The binder, a nanobody, covers a patch of strands and adjoining loops on a DUF2190 family protein from Comamonas. The strands offer small aliphatic side chains and a tyrosine, while the loops add acidic groups and backbone available for hydrogen bonding.

Target sequence: MSDSPAFEISPAHALARLQATANFADSGPAASTIALYDADERLLVTLTLTKPCGQIAEAGYLVLTQASGGGDMILTSGQAAIGVWATGDGQLIGRGLVTDEAGAGHFKLLGSTGTQLYAGGKAILGETRID

Starting nanobody: QVQLVESGGGSVQAGGSLRLSCAASGSISGFFAMAWFRQAPGKGREGVAVIRLKPRYADAVKGRFTISQDNAKNTLYLQMNSLKPEDTAMYYCAATTLYSPNENPFILEEYQYWGQGTQVTVSS

This is the structural model for those sequences.
């Protein structure tokens, strides 16, 4: 917990930053993706987002939308730990922790098995908010 | 445009230690990967150590070299212990902002930015 106030941006400035993030993620013809890795850096699944990648909510965050409502096919079994979000042409947007919806991760997974993924199944993005 | 500048090279006797530094002109937390490569005279450039999601090492240096980064200083380090004459090479810092799903993190063509190199010479 910081003992000093951080630089605070106005709500309008925060919205402009979120729109720039969405525009960057949506650059080019292909949709952006979130690759999910386990702690050993094994690629488990790649989630494809819609284009546009999401919607900016009234509360001031970008909610990401997965293109397939049924999920993306899991290639390798493992426990998802880290997500890497990249533009369709491969430019890194950001990376962060993966949790289930109850956790504090930057990327959320929906489903009853938490972050455990099983090859041949489908991974479904939970409510993932970018601020 | 990102610039990478290596330092810390030099001559050392076998068994000695050196610490290489790579200062970046911008934030290193924004790179997908940062790595050390090396090139001995007459040989190809080969991977030494890399950070993508976690540190990884070429087999020849495992247990002897440690890669680390200091995000506050925008600097990548390579601590080299138990140096051998075969470690003699020009050492290069490299980085990329491009995501790659390739399991091999030492593909030269995937790295966008390169430093000028720093010479490490290990005498017997």
């Amino acid at each position: 917990m910081s003992d000093s106030p951080a630089f605070e941006i106005s709500p309008a400035h925060a919205l402009a930053r979120l729109q720039a993030t969405a525009n960057f993620a949506d650059s080019g013809p292909a949709a952006s993706t979130i690759a999910l890795y386990d702690a050993d850096e094994r690629l488990l699944v790649t989630l494809t987002l819609t284009k546009p990648c999401g919607q900016i909510a009234e509360a001031g965050y970008l909610v990401l939308t997965q293109a397939s409502g049924g999920g993306d096919m899991i290639l390798t079994s493992g426990q998802a730990a880290i997500g890497v979000w990249a533009t369709g042409d491969g430019q890194l947007i950001g990376r962060g922790l993966v949790t289930d919806e109850a956790g504090a991760g930057h990327f959320k997974l929906l489903g009853s098995t938490g972050t455990q993924l099983y090859a041949g199944g489908k991974a479904i993005l939970g409510e993932t908010r970018i601020d | 445009q990102v610039q990478l500048v290596e330092s810390g090279g030099g001559s050392v006797q076998a068994g000695g230690s050196l610490r290489l530094s790579c200062a970046a002109s911008g934030s290193i937390s924004g790179f997908f990967a940062m790595a050390w490569f090396r090139q001995a005279p007459g040989k190809g450039r080969e991977g030494v150590a890399v950070i993508r999601l976690k540190p990884r090492y070429a087999d020849a240096v495992k247990g002897r070299f440690t890669i680390s980064q200091d995000n506050a200083k925008n600097t990548l380090y390579l601590q080299m212990n138990s140096l051998k004459p075969e470690d003699t090479a020009m050492y290069y810092c490299a980085a990329t902002t491009l995501y790659s799903p390739n399991e091999n993190p030492f593909i030269l063509e995937e790295y966008q930015y390169w430093g000028q190199g720093t010479q490490v010479t290990v005498s017997s």

All structures and binding effects here are computed rather than measured, and may be mistaken. Numbering runs sequentially along each chain and follows no antibody scheme. Each mutant is made from the parent sequence, meaning the best design so far.

## Mutant 1: T97Q

Binder T97, in CDR3, hydrogen-bonds to target Q91 and pairs backbones with target L92. Predicted affinity after T97Q stands below that of the parent sequence, so threonine stays. Glutamine keeps the backbone pairing but loses the Q91 bond in this setting, which probably explains the drop.

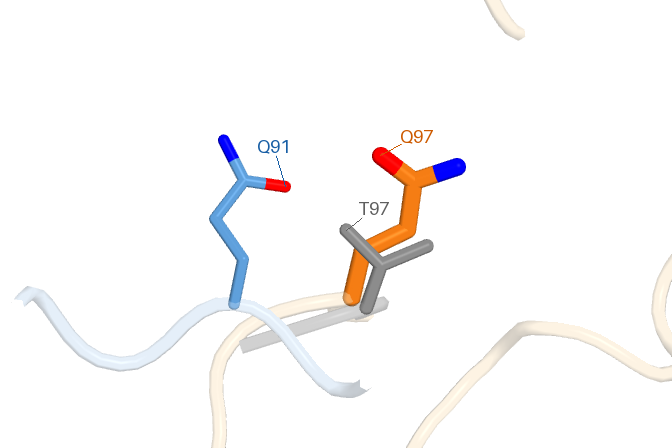
T97Q beside target Q91, with the old side chain in gray, the new one in orange and the target in blue. Each close-up shows one of several predicted models, with close polar atoms joined by dashes; only those that persist from model to model count as bonds in the text.

## Mutant 2: T97D/Y99R

Along with T97, this mutant replaces CDR3 residue Y99, which lies against target A35, Y37, V84 and A86 and hydrogen-bonds to Y37 and the G90 backbone. Binding-wise, the variant is predicted to be improved, and it becomes the parent sequence.

D97 keeps threonine's bonds. R99 gives up target Y37, retains tyrosine's other contacts, and hydrogen-bonds to target T33 and the backbone of T33 and V84. Elsewhere, backbone hydrogen bonds appear from binder L53 and K54 to target E41 and from binder S100 to target Y37, while binder L98 leaves target Q91. Arginine's long stem and polar tip plausibly suit this site, though the pair alone cannot assign credit.

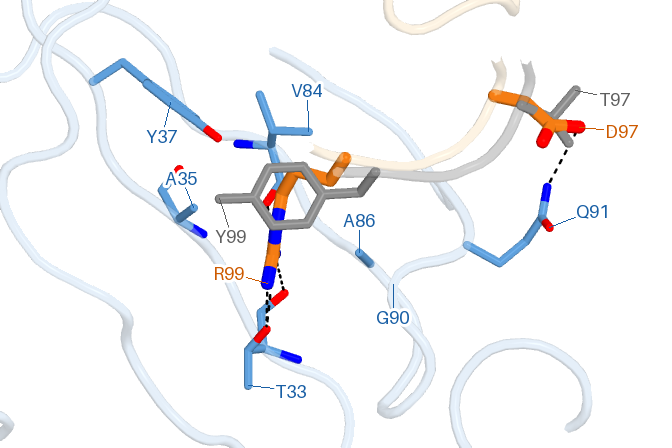
T97D/Y99R with target T33, A35, Y37, V84, A86, G90 and Q91.

## Mutant 3: L53S/R99S

Binder L53, in CDR2, rests against target Y37, E41 and I82, while binder R99 reaches target T33 and V84. On the modelled evidence, L53S/R99S is a large loss for binding and is dropped. The nanobody can no longer be placed reliably. Serine is probably too short to fill either site, but the effects cannot be separated.

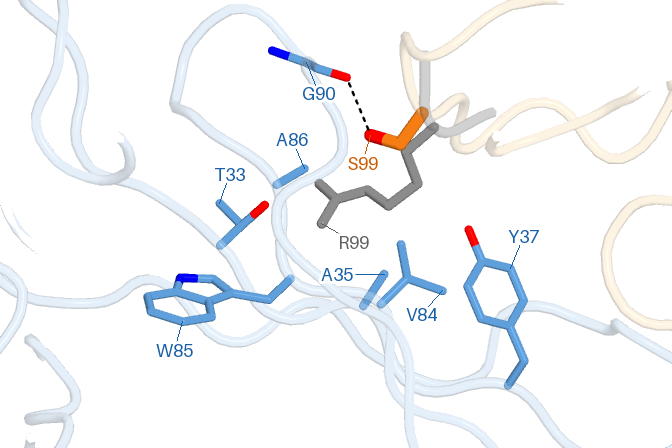
R99S with target T33, A35, Y37, V84 and A86.

## Mutant 4: R52L/R99N

Binder R52, in CDR2, leans on target E41 and has a backbone hydrogen bond to target R95; binder R99 spans target A35, V84 and A86. Benchmarked against the parent sequence, the variant ranks far lower for predicted binding and is set aside. No dependable binding geometry emerges. Removing two positive charges near acidic loops may hurt, as may asparagine's short reach.

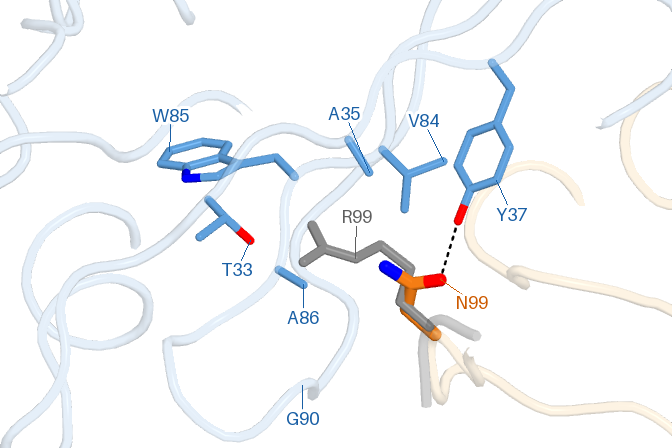
R99N among target T33, A35, V84, W85 and A86.

## Mutant 5: R52G/P101S

Binder R52 contacts target E41 and R95, whereas P101 in CDR3 only grazes target Y37 and L43. With R52G/P101S, the binder is expected to underperform the parent sequence badly, and neither replacement is kept. Its position on the target is uncertain. Adding glycine and removing proline could each loosen a binding loop.

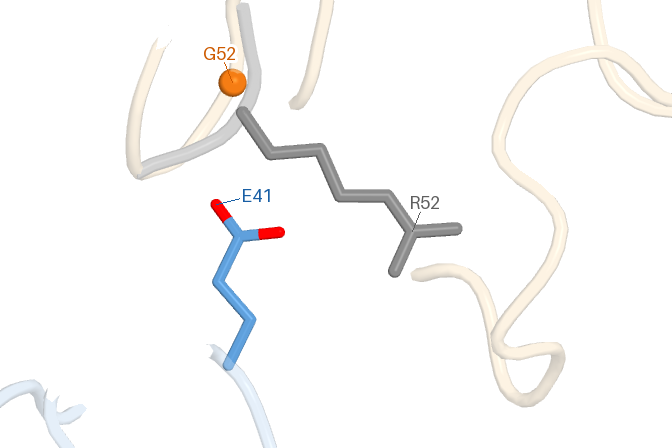
R52G next to target E41.

## Mutant 6: L53F

Binder L53 sits against target Y37, E41 and I82, with a backbone hydrogen bond to E41. As a result of L53F, predicted affinity increases, and the replacement joins T97D/Y99R in the parent sequence. Phenylalanine preserves leucine's contacts and also reaches target V84. The larger, flat ring probably covers this mostly hydrophobic patch more fully.

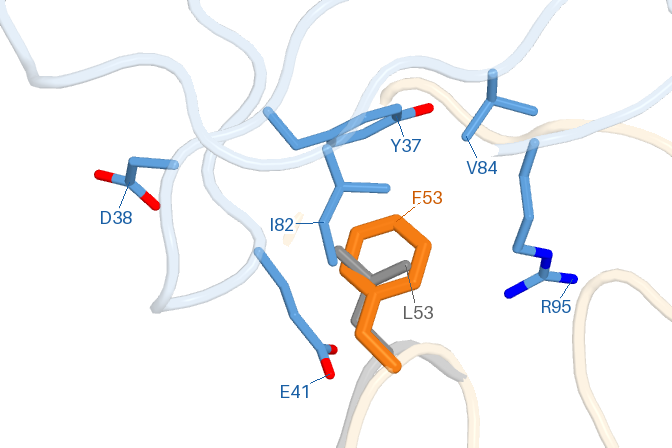
L53F with target Y37, E41, I82 and V84.

## Mutant 7: F31W/F53R

Binder F31, in CDR1, makes a backbone hydrogen bond to target R95, and binder F53 covers target Y37, E41, I82 and V84. Computed affinity after F31W/F53R falls far below that of the parent sequence, which is retained. The model finds no trustworthy arrangement of the complex. A charge on the hydrophobic patch is a plausible cause, though tryptophan's bulk could contribute.

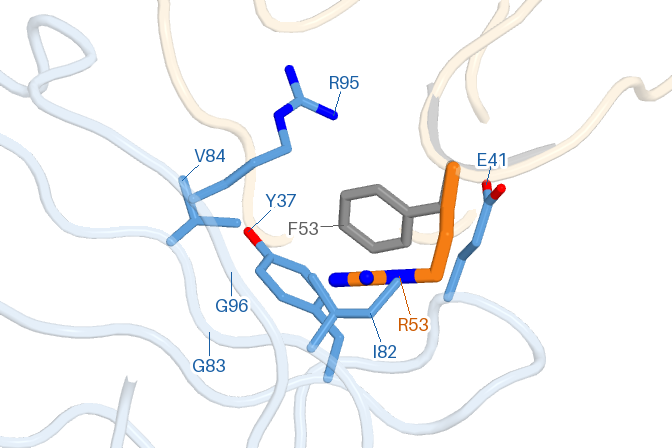
F53R, overlaid on the parent's pose, with target Y37, E41, I82, V84 and R95.

## Mutant 8: Y111F

Binder Y111, in CDR3, has no persistent contact with the target. In terms of predicted binding, Y111F is essentially unchanged, and tyrosine stays. Phenylalanine makes no lasting contact either, so the hydroxyl appears to matter little to the interface.

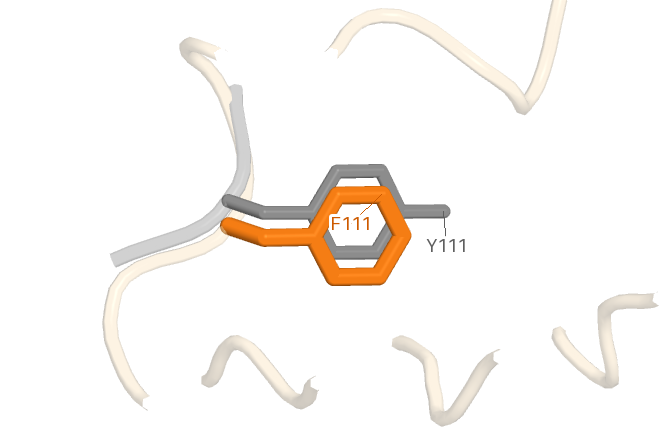
Y111F, with no target residue near enough to draw.

## Mutant 9: F32Q/S100L

Binder F32, in CDR1, touches target V84 and has a backbone hydrogen bond to target R95; S100 in CDR3 has one to target Y37. The prediction reads as a heavy loss for binding, and the pair is discarded. The new contacts cannot be assigned with confidence. Glutamine may weaken the nonpolar contact with V84, leucine may crowd CDR3, or both.

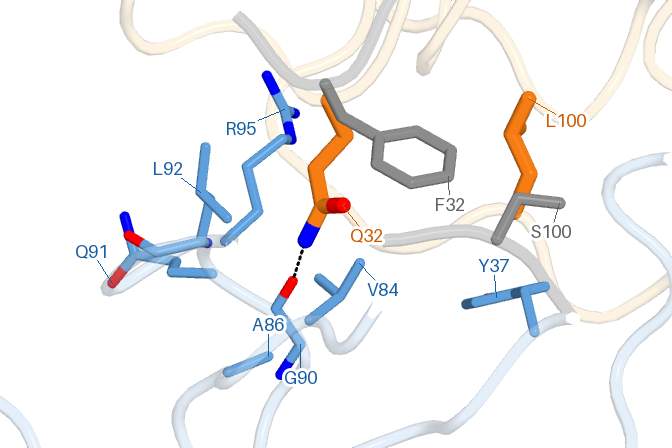
F32Q/S100L with target Y37, V84, L92 and R95.

## Mutant 10: F31Q

Binder F31 engages the target through a backbone hydrogen bond to R95. Set against the parent sequence, F31Q ranks far lower for modelled binding and is not kept. That bond survives, but binder R99 loses its bonds to the backbone of target T33 and V84. The ring may therefore help indirectly, by supporting the loop arrangement that positions R99.

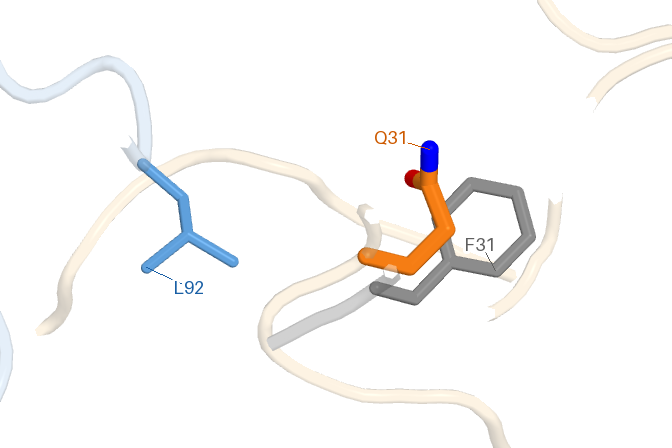
F31Q near target L92.

## Mutant 11: F53D

Binder F53 lies across target Y37, E41, I82 and V84. Assessed with F53D, the binder is predicted to fall far short of the parent sequence, so phenylalanine remains. No reliable placement is found. Aspartate likely fails to cover the hydrophobic patch and brings a negative charge close to target E41.

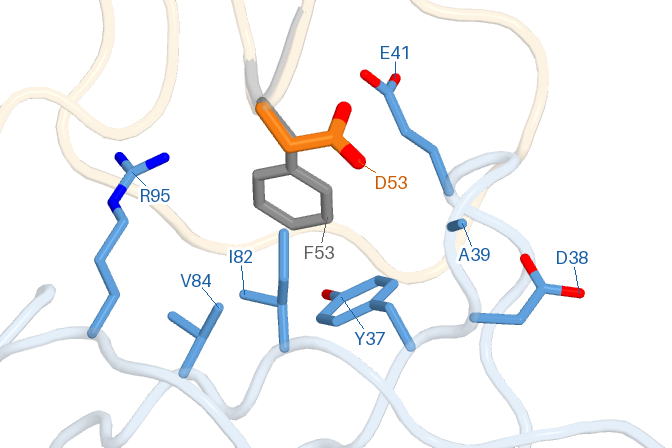
F53D, overlaid on the parent's pose, with target Y37, D38, E41, I82 and V84.

## Mutant 12: A33E/D97Q

Binder A33, in CDR1, just brushes target R95, and binder D97 bonds to target Q91 and the L92 backbone. Following A33E/D97Q, predicted affinity roughly holds, and the parent sequence stays as it is. Binder E33 remains marginal, forming no salt bridge. Q97 keeps aspartate's contacts, including the Q91 bond that glutamine lacks in mutant 1, suggesting that the bond matters more than which residue supplies it.

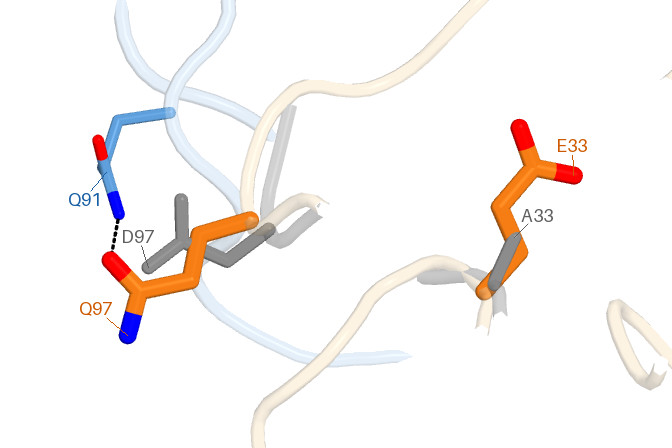
A33E/D97Q with target Q91.

## Mutant 13: R52N/S100L

Binder R52 meets target E41 and R95, and binder S100 has its backbone bond to target Y37. Expected affinity after R52N/S100L stands far below that of the parent sequence, and neither replacement carries forward. The complex is too uncertain to describe. Asparagine may not reach E41, but S100L also appears in mutant 9, so either could be responsible.

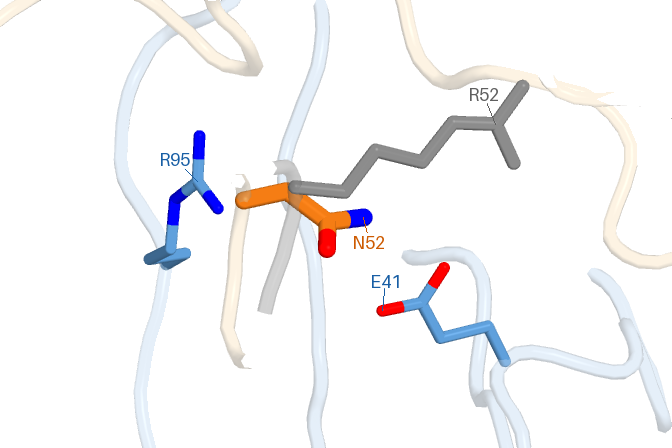
R52N, overlaid on the parent's pose, with target E41 and R95.

## Mutant 14: R99Y

This replacement restores the starting tyrosine where binder R99 hydrogen-bonds to target T33, V84 and G90. Binding-wise, the variant is predicted to be severely impaired, so arginine stays.

Tyrosine regains target Y37 and keeps the G90 bond, but makes no hydrogen bonds to T33 or V84. Binder R52 also comes off target E41, and binder S100 loses its bond to Y37. This single replacement isolates arginine's value, which probably lies in the hydrogen bonds donated by its tip.

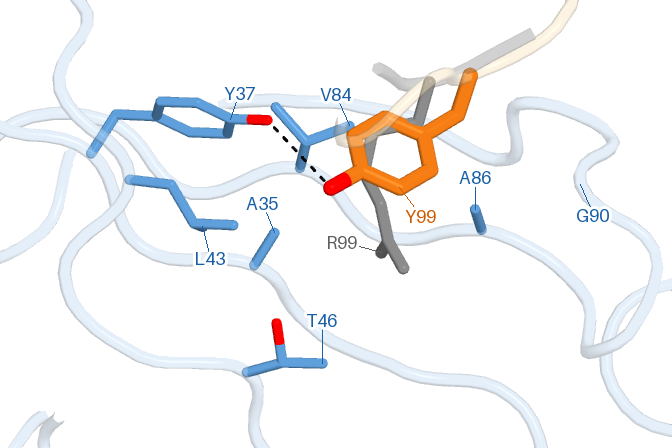
R99Y with target A35, Y37, V84, A86 and G90.

## Mutant 15: R99M

Binder R99 combines packing against target A35, V84 and A86 with polar bonds around target T33. By the calculation, R99M is a loss for binding and is not adopted. Methionine touches target A86 and G90 and keeps the G90 backbone pairing, but the T33 and V84 bonds disappear. It may mimic arginine's flexible stem, which would fit a milder penalty than tyrosine's.

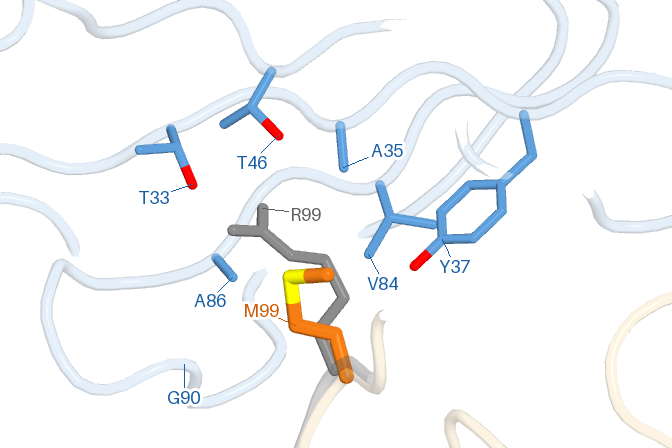
R99M with target T33, A35, V84, A86 and G90.

## Mutant 16: F32L/K54R

Binder F32 contacts target V84 and R95. K54, in CDR2, forms a salt bridge with target D40 and a backbone hydrogen bond to target E41. Compared with the parent sequence, the variant ranks far lower for predicted binding and is dropped.

L32 retains phenylalanine's contacts, and R54 keeps the salt bridge while trading the E41 bond for one to the target A39 backbone. Binder R52 switches from packing to a salt bridge with E41, and binder D97 settles against target L92. These contacts do not explain so large a decline.

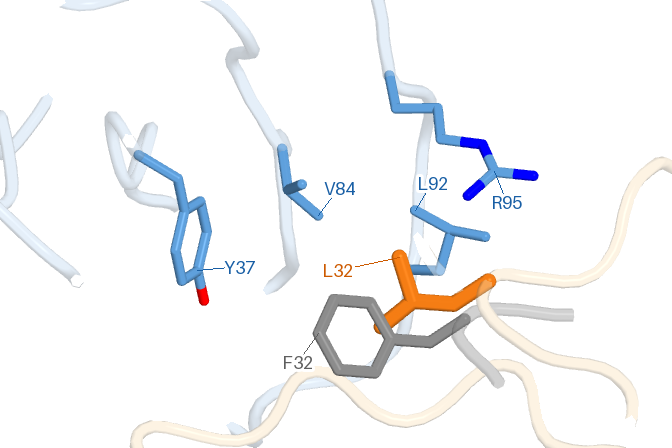
F32L with target Y37, V84, L92 and R95.

## Mutant 17: F53L/S100F

Binder F53 covers the patch around target I82 and V84, and binder S100 bonds to target Y37. With F53L/S100F, the binder is computed to underperform the parent sequence by a wide margin, and the pair is rejected. No credible bound geometry results. Leucine gives back the gain of mutant 6, but this sequence differs from mutant 2 only by S100F. That points to the ring at position 100 as disruptive, perhaps through crowding.

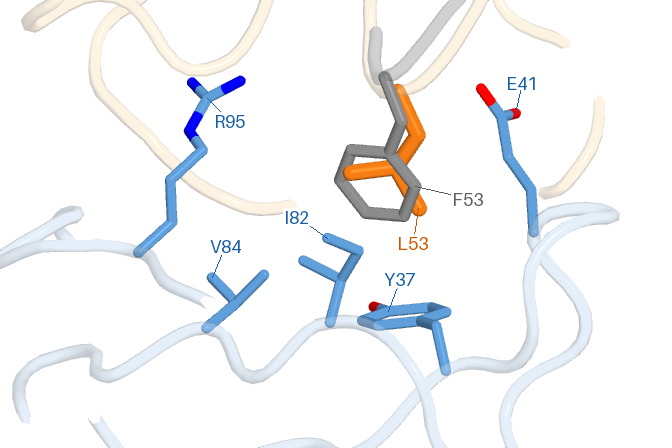
F53L with target Y37, E41, I82, V84 and R95.

## The resulting design

The best design overall is mutant 6, carrying L53F/T97D/Y99R. Its predicted binding is far better than that of the starting nanobody, and its interface is modelled with moderate confidence.

Final sequence: QVQLVESGGGSVQAGGSLRLSCAASGSISGFFAMAWFRQAPGKGREGVAVIRFKPRYADAVKGRFTISQDNAKNTLYLQMNSLKPEDTAMYYCAATDLRSPNENPFILEEYQYWGQGTQVTVSS

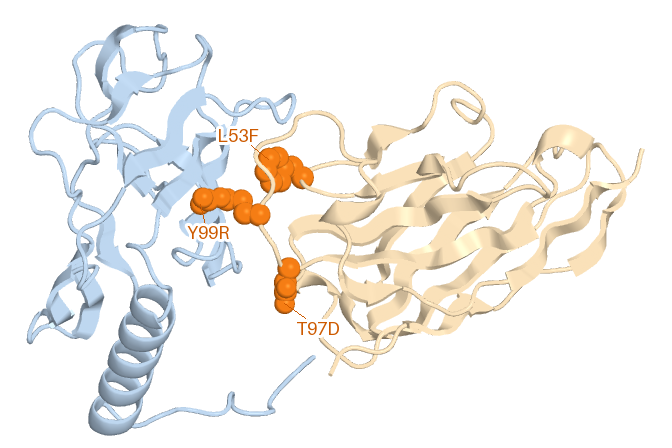
The whole final complex, with the target in pale blue, the binder in pale orange and the L53F/T97D/Y99R side chains as orange spheres.

## What this target wants

The predictions favor arginine at binder position 99, lying across target A35, V84 and A86 and bonding to T33 and nearby backbone. At position 53 they favor phenylalanine, covering target Y37, I82 and V84. Position 97 appears to need a polar side chain that holds the bond to target Q91.

Around this core, the favored design keeps aromatic F31 and F32, a long R52 and a small S100. Complementary charges meet the target's loops: binder K54 pairs with target D40, binder R56 with target E41, and binder E103 with target R42, although none is tested alone.

The predictions argue against aspartate at binder position 53, glutamine at 31, tyrosine or methionine at 99, and bulk at 100. Replacing F32 or R52, shortening R99, or putting serine or arginine at 53 also looks unfavorable, though that evidence comes only from paired replacements.